User: The target is a PqqD family protein from a Verrucomicrobiota bacterium: MTMDSIVVAGNDQVTTDLDGETIGLQMANGIYFNLNPVGTSVWKLIQEPRKVRRIYEELINEYTVQPEVCERDLLALLQQLAEAQLVIVES

The starting nanobody, numbered sequentially, is: QVQLQESGGGSVQAGGSLTLSCAASGYTDSIAIMGWFRQAPGKENEGVAAIILSSGATTYADSVKGRFTISRDNAKDTVYLRMNSLKPEDTAIYYCASWQRNGEVVSGPQYWGQGTQVTVSS

Co-folded model of the target and the binder:
């Protein structure tokens, strides 16, 4: 997973928005996921294929975070979701 | 701790109906999702249906969509699986499962029931 990777949310998830956070389930693997407000923003952006760098640009524009922290945490989140098969990496 | 108790299993002929129940007890306020899995002899465990308790949003396996319905009671501590148009391939042990709200980004089911047998004869 790199900043030049293209990512998209996988299929077959049901989600609910709860106070700016996301609760969801992928039934095929029985995987529950819970995303805080920043993670919810990422999840919404990847409902269509997105380059990670574009997601990063949206996050630093929207939130007050240090660039190195934002990049590290974004890549870590996307890696967790990809390992759980909630996110597909297209490149 | 959460305990899950299934009931309503049994034998029916193909085309018949059954309704399973799962009652949760203990620390039920932490449950985010309840659902059903099944395991047929010689097969892997598969997800059947689940419901997000806060919203009532549901999801189903393709193999049961249109035939099975998951629902919840008003107290959100009991879920039901209404199974219509049953087929011999629906024969399995059905397990209730719960997913808890926790601090993790991803997690699997945390609690499981003992299972209830459903047998569909042709």
């Amino acid at each position: 997973m790199t900043m030049d990777s293209i990512v998209v949310a996988g299929n077959d998830q049901v989600t609910t928005d709860l106070d700016g956070e996301t609760i969801g389930l992928q039934m095929a693997n029985g995987i529950y996921f819970n995303l805080n407000p920043v993670g919810t923003s990422v999840w919404k952006l990847i409902q269509e294929p997105r380059k990670v760098r574009r997601i990063y640009e949206e996050l630093i524009n929207e939130y007050t975070v240090q660039p190195e922290v934002c990049e590290r945490d974004l890549l870590a989140l996307l890696q967790q979701l990809a390992e759980a098969q909630l996110v597909i990496v297209e490149s | 701790q959460v305990q899950l108790q299934e009931s309503g299993g049994g034998s029916v002929q193909a085309g018949g109906s059954l309704t399973l129940s799962c009652a949760a007890s203990g620390y039920t306020d932490s449950i985010a999702i309840m659902g059903w899995f099944r395991q047929a002899p010689g097969k892997e465990n598969e997800g059947v249906a689940a419901i997000i308790l806060s919203s009532g949003a549901t999801t189903y396996a393709d193999s049961v969509k249109g035939r099975f319905t998951i629902s919840r009671d008003n107290a959100k501590d009991t879920v039901y699986l209404r199974m219509n148009s049953l087929k011999p391939e629906d024969t399995a042990i059905y397990y209730c499962a719960s997913w808890q709200r926790n601090g993790e980004v991803v997690s699997g089911p945390q609690y499981w029931g003992q299972g209830t047998q459903v047998t569909v004869s042709s």

Where do they meet?

Advisor: Mostly on the target's strands. CDR1 touches target Leu25 and Tyr32, and CDR2 covers Val14 to Thr16 and Met27. In CDR3, Trp99 lies against target Leu25, Gly30 and Tyr32, while the backbone hydrogen-bonds to Tyr32 and Asn34. All structures and binding effects here are computational predictions, not measurements.

User: What is the predicted effect of S55D with R101Y?

Advisor: None. In CDR2, Asp55 keeps serine's hydrogen bond to target Thr16. In CDR3, Tyr101 rests on target Ile23, where arginine only grazed Tyr32, but brings no clear benefit. The starting design stays.

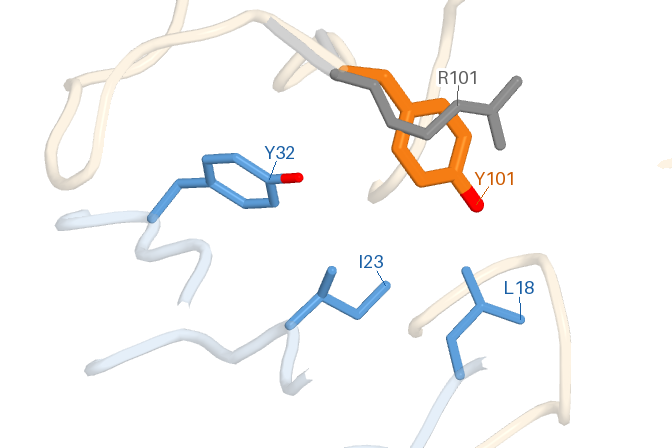
R101Y near target Leu18, Ile23 and Tyr32, with the old side chain gray, the new one orange and target residues blue. The close-ups each come from a single predicted structure, whose polar contacts are dashed; only those that persist from model to model count as bonds in the text.

User: Would I33W with A50F tighten or loosen the grip?

Advisor: Loosen it greatly, the prediction says. Trp33 in CDR1 keeps isoleucine's partners, target Leu25 and Tyr32, and Phe50 in CDR2 adds Leu25 to Met27. But CDR2 loses its Thr15 contact and Thr16 hydrogen bond, suggesting that the added bulk displaces it.

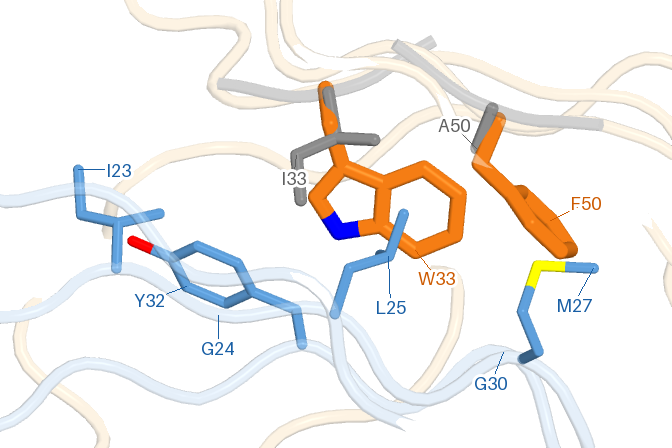
I33W and A50F near target Leu25, Met27 and Tyr32.

User: What do N102G and V105P do to the interaction?

Advisor: They are expected to loosen it. Gly102, like asparagine, hardly reaches the target, and Pro105 retains the backbone bond to target Asn34. Contacts with target Met27 and Ala84 disappear, perhaps because altered flexibility reshapes CDR3.

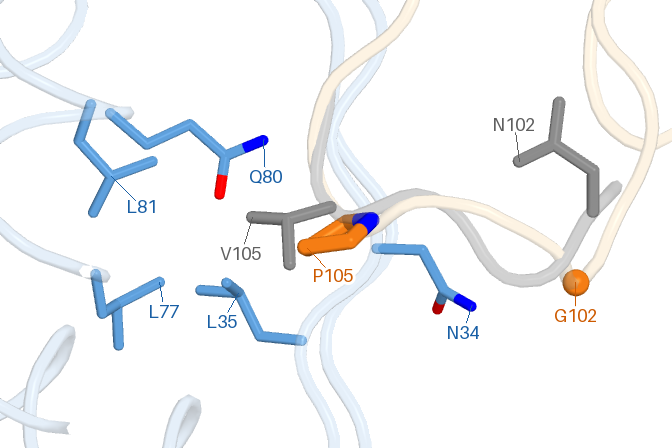
V105P and N102G near target Asn34, Gln80 and Leu81.

User: True or false: N102H with V106E would boost affinity.

Advisor: False; predicted affinity stays level. His102 remains peripheral. Glu106 gives up valine's hydrophobic contacts with target Ile31 and Ala84 to pair with Tyr32. Backbone bonds from binder Val105 and Ser107 vanish while Gly108 gains one to target Gly30, apparently an even trade.

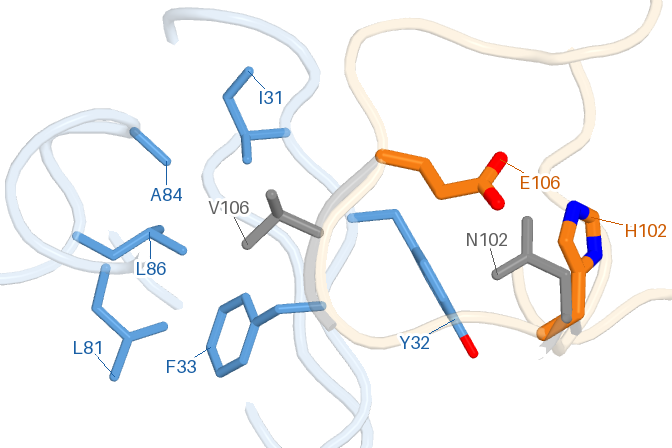
V106E and N102H near target Ile31, Tyr32 and Ala84.

User: If we introduced E104G and V105I, should we expect improvement?

Advisor: Yes, improvement is expected, and this becomes the best design so far. Gly104 takes over the backbone bond to target Asn34 from position 105, and Ile105 settles against helical Gln80 and Ala84. Glycine's flexibility may let the larger hydrophobic side chain reach the helix, though this trial cannot separate the mutations.

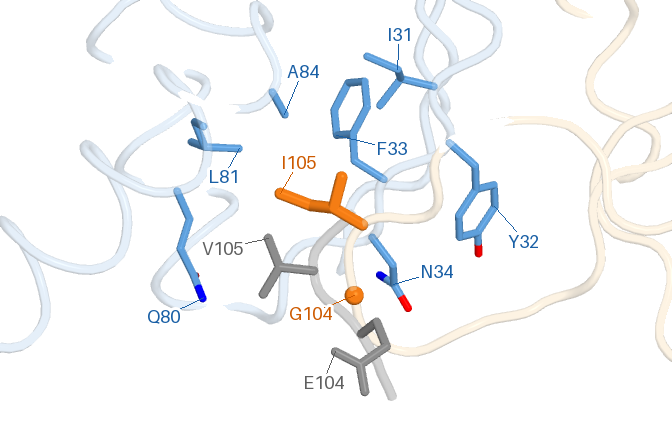
V105I and E104G near target Asn34, Gln80 and Ala84.

User: Does S54A with G104V help or hurt?

Advisor: It hurts predicted binding. Ala54 in CDR2 gains target Leu18, and Val104 keeps the Asn34 bond. However, binder Phe37 comes off target Met27, and binder Asn102 no longer rests on Tyr32. Branched valine may constrain the loop.

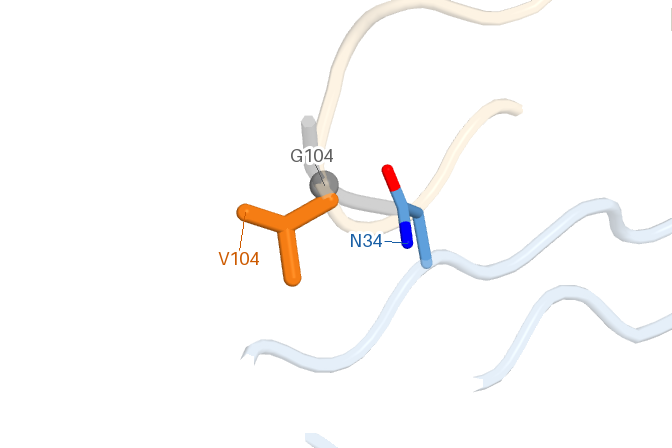
G104V beside target Asn34.

User: Briefly, what is the predicted consequence of S54G, T59L and G108S?

Advisor: A steep decline, with the nanobody shifting position. Gly54 makes no lasting contact. Leu59 in CDR2 spreads across the target's strands but leaves Met27, which threonine touched. Ser108 loses glycine's backbone bond to target Gly30, so lost strand pairing may outweigh the new packing.

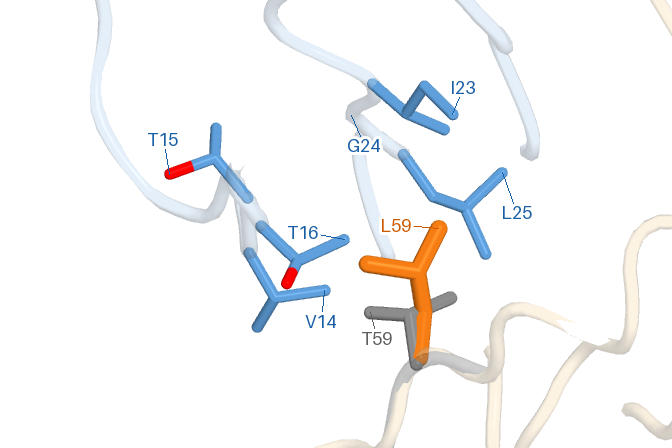
T59L near target Val14, Thr16 and Leu25, with the old binder laid onto the new pose.

User: Would A32G with G104V tighten or loosen the grip?

Advisor: Loosen it sharply, by prediction. Gly32 in CDR1 loses alanine's faint touch on target Tyr32. Val104 still bonds to Asn34, but binder Phe37 and Ala50 leave target Met27, and binder Asn102 loses its backbone hydrogen bond to Tyr32. The disturbance seems to spread beyond the mutations.

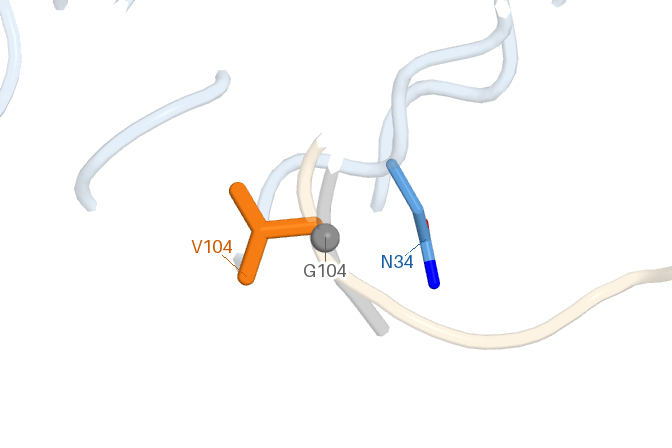
G104V next to target Asn34.

User: What do A50R and W99Y do to the interaction?

Advisor: They greatly loosen the modelled interaction. Arg50 trades target Met27 for Leu25, bringing charge to a hydrophobic patch. Tyr99 keeps only Tyr32, losing tryptophan's packing on Leu25 and Gly30 and its hydrogen bond to the Gly30 backbone. Either change could be responsible.

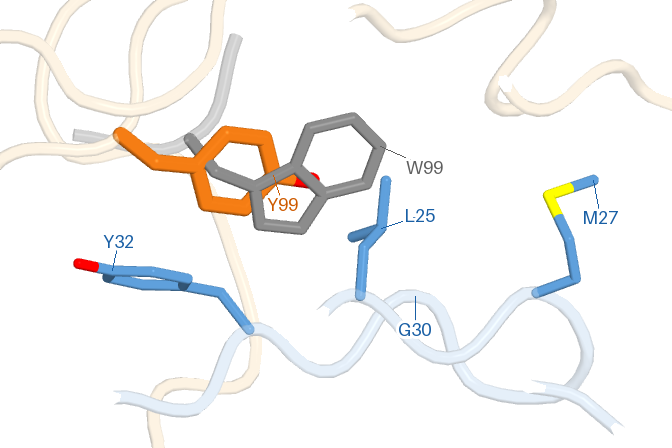
W99Y near target Leu25, Gly30 and Tyr32.

User: True or false: A32P with G104V would boost affinity.

Advisor: False; predicted affinity falls steeply. Pro32 only skims target Ile23 and Tyr32, and the bond from position 104 to Asn34 is gone. Binder Arg101 gains a salt bridge to target Glu21, which apparently cannot offset that and the lost packing on Met27.

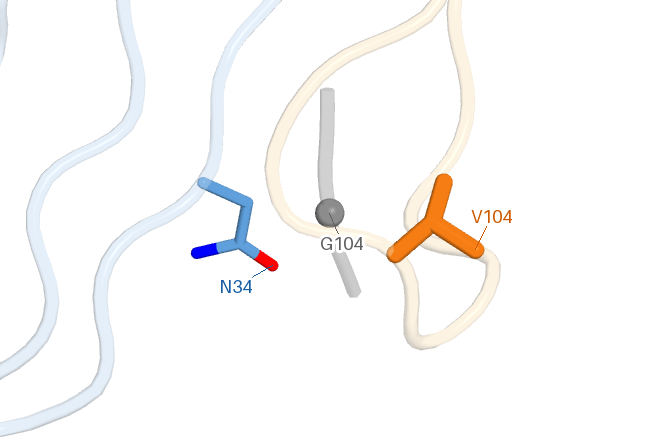
G104V alongside target Asn34.

User: Should we expect improvement from S55D, R101Y and N102A?

Advisor: Yes, and these carry forward into the best design so far. Asp55 preserves the Thr16 hydrogen bond. Tyr101 lays its ring on the target's hydrophobic Leu18 and Ile23, while Ala102 keeps the backbone bond to Tyr32. The first two mutations were neutral earlier, so the predicted gain may depend on Ala102 or on the Gly104 and Ile105 background.

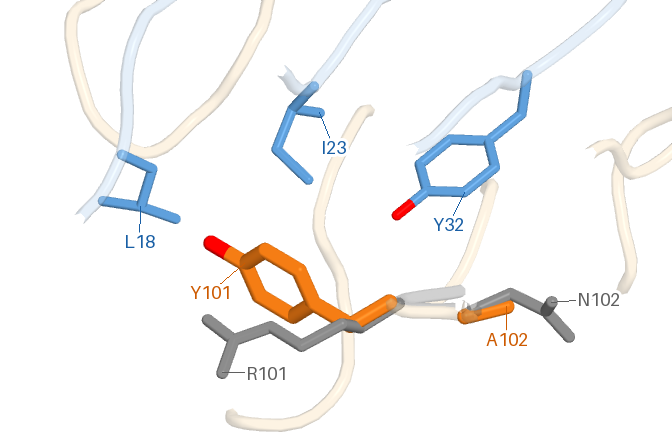
N102A and R101Y near target Leu18, Ile23 and Tyr32.

User: Does D55P with I105V help or hurt?

Advisor: It hurts badly in the prediction. Pro55 touches target Thr16 but cannot supply the hydrogen bond. Ile105 was seated against target Gln80, Leu81 and Ala84, whereas the shorter valine merely brushes its surroundings. Both losses plausibly matter.

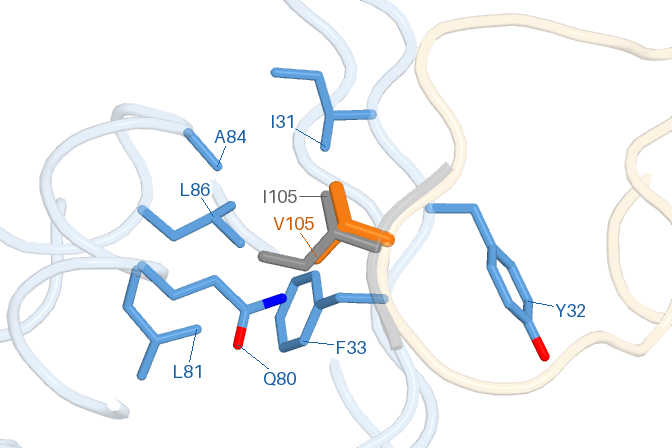
I105V near target Gln80, Leu81 and Ala84.

User: Briefly, what is the predicted consequence of W99D, Q100D and G104D?

Advisor: A severe decline. No reliable bound arrangement emerges, so the new contacts are unknown. Gln100 was marginal, but Trp99 covered a largely nonpolar patch and Gly104 paired with target Asn34. Three aspartates probably suit that surface poorly.

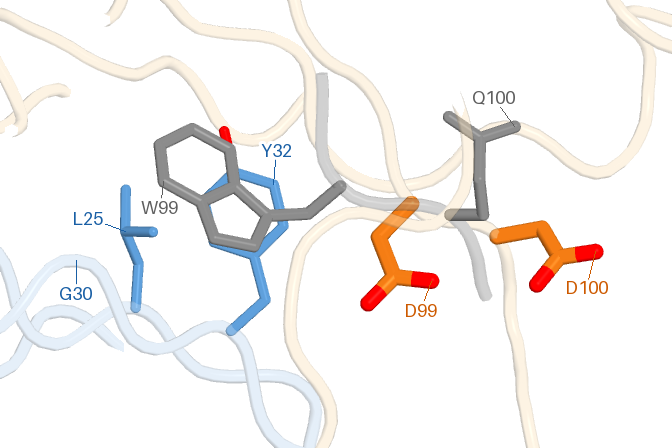
W99D and Q100D with target Leu25, Gly30 and Tyr32.

User: Would A57L with G104S tighten or loosen the grip?

Advisor: Loosen it, as computed. Ser104 retains the Asn34 bond. Leu57 in CDR2 reaches target Val14, which alanine only grazed, but binder Ile52 loses Val14 and Thr15. Leucine may be displacing a useful neighbor.

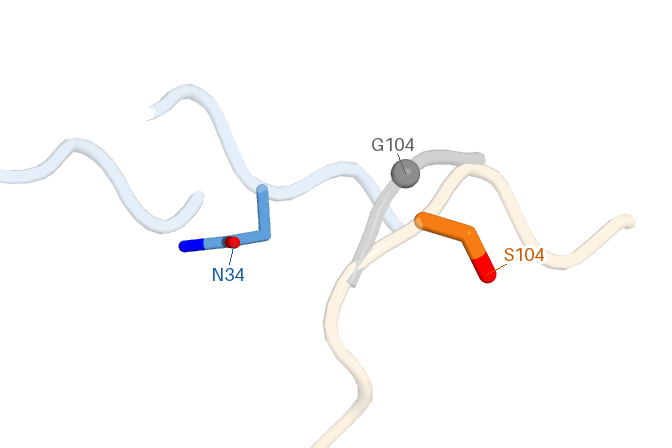
G104S beside target Asn34.

User: What do G103P and S107Y do to the interaction?

Advisor: They are predicted to tighten it, giving a new best design so far. Tyr107 lies against target Ile31 and Ala84, covering hydrophobic surface where serine made little contact. Pro103, like glycine, scarcely meets target Asn34, so any contribution may come from stiffening CDR3.

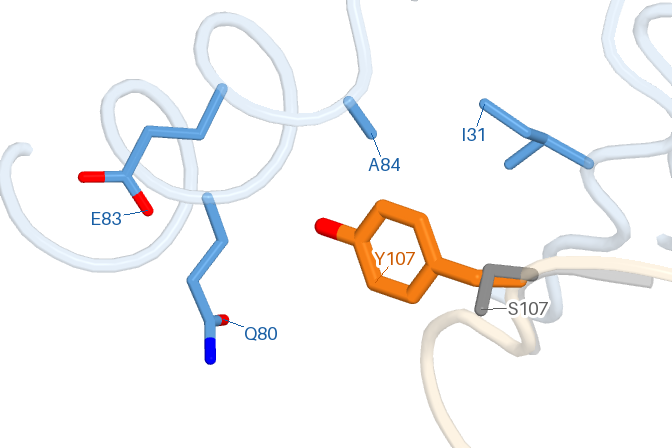
S107Y near target Ile31, Gln80, Glu83 and Ala84.

User: True or false: A32M with G104E would boost affinity.

Advisor: False; predicted affinity drops. Met32 gains packing on target Ile23 and Tyr32, but Glu104 loses the backbone bond to Asn34. Binder Tyr101 also leaves target Leu18, and Asp55 sits less closely on Thr16, losses that seem to outweigh the gain.

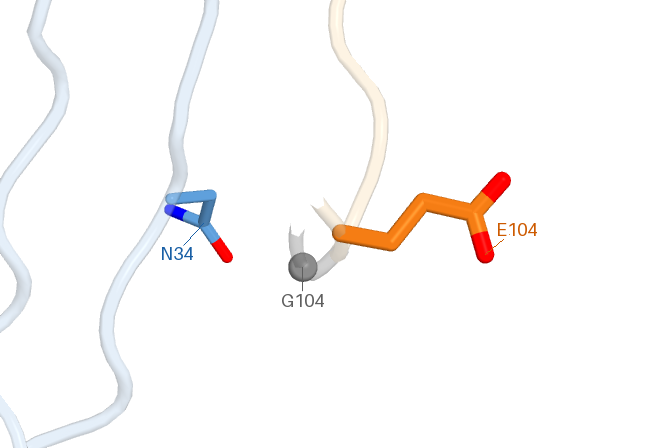
G104E beside target Asn34.

User: Which design is best overall?

Advisor: The one carrying S55D, R101Y, N102A, G103P, E104G, V105I and S107Y. It is predicted to bind far better than the start, with a confidently modelled interface: QVQLQESGGGSVQAGGSLTLSCAASGYTDSIAIMGWFRQAPGKENEGVAAIILSDGATTYADSVKGRFTISRDNAKDTVYLRMNSLKPEDTAIYYCASWQYAPGIVYGPQYWGQGTQVTVSS

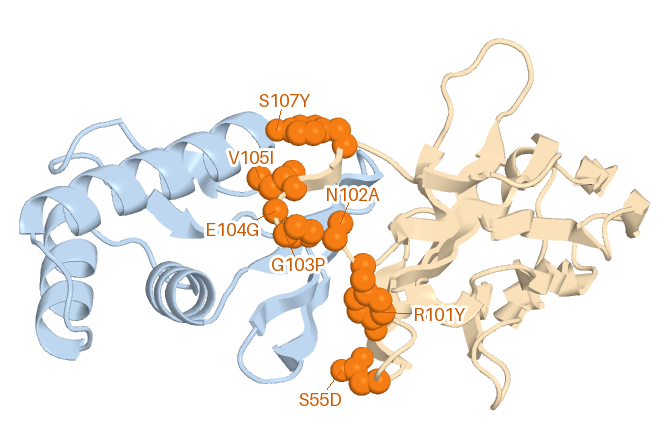
The final complex, target pale blue and binder pale orange, with side chains that differ from the start as orange spheres.

User: What does this target want from a binder?

Advisor: The predictions favor a CDR3 whose backbone pairs with the target's strand: binder Gly104 with Asn34, Ala102 and Val106 with Tyr32, and Gly108 with Gly30. Around it they favor hydrophobic and aromatic side chains, with Trp99 and Ile33 on target Leu25 and Tyr32, Tyr101 on Leu18 and Ile23, Ile105 on the helix, and Tyr107 on Ile31 and Ala84. In CDR2, they favor keeping Ile52 and Thr59 against target Val14, and a hydrogen-bonding serine or aspartate at 55 for Thr16.

They disfavor replacing binder Gly104, Trp99 or Ala32, shortening Ile105, putting proline at 55, and adding bulk at 33, 50, 57 or 59. Every trial combines mutations, so these preferences for individual positions remain inferences.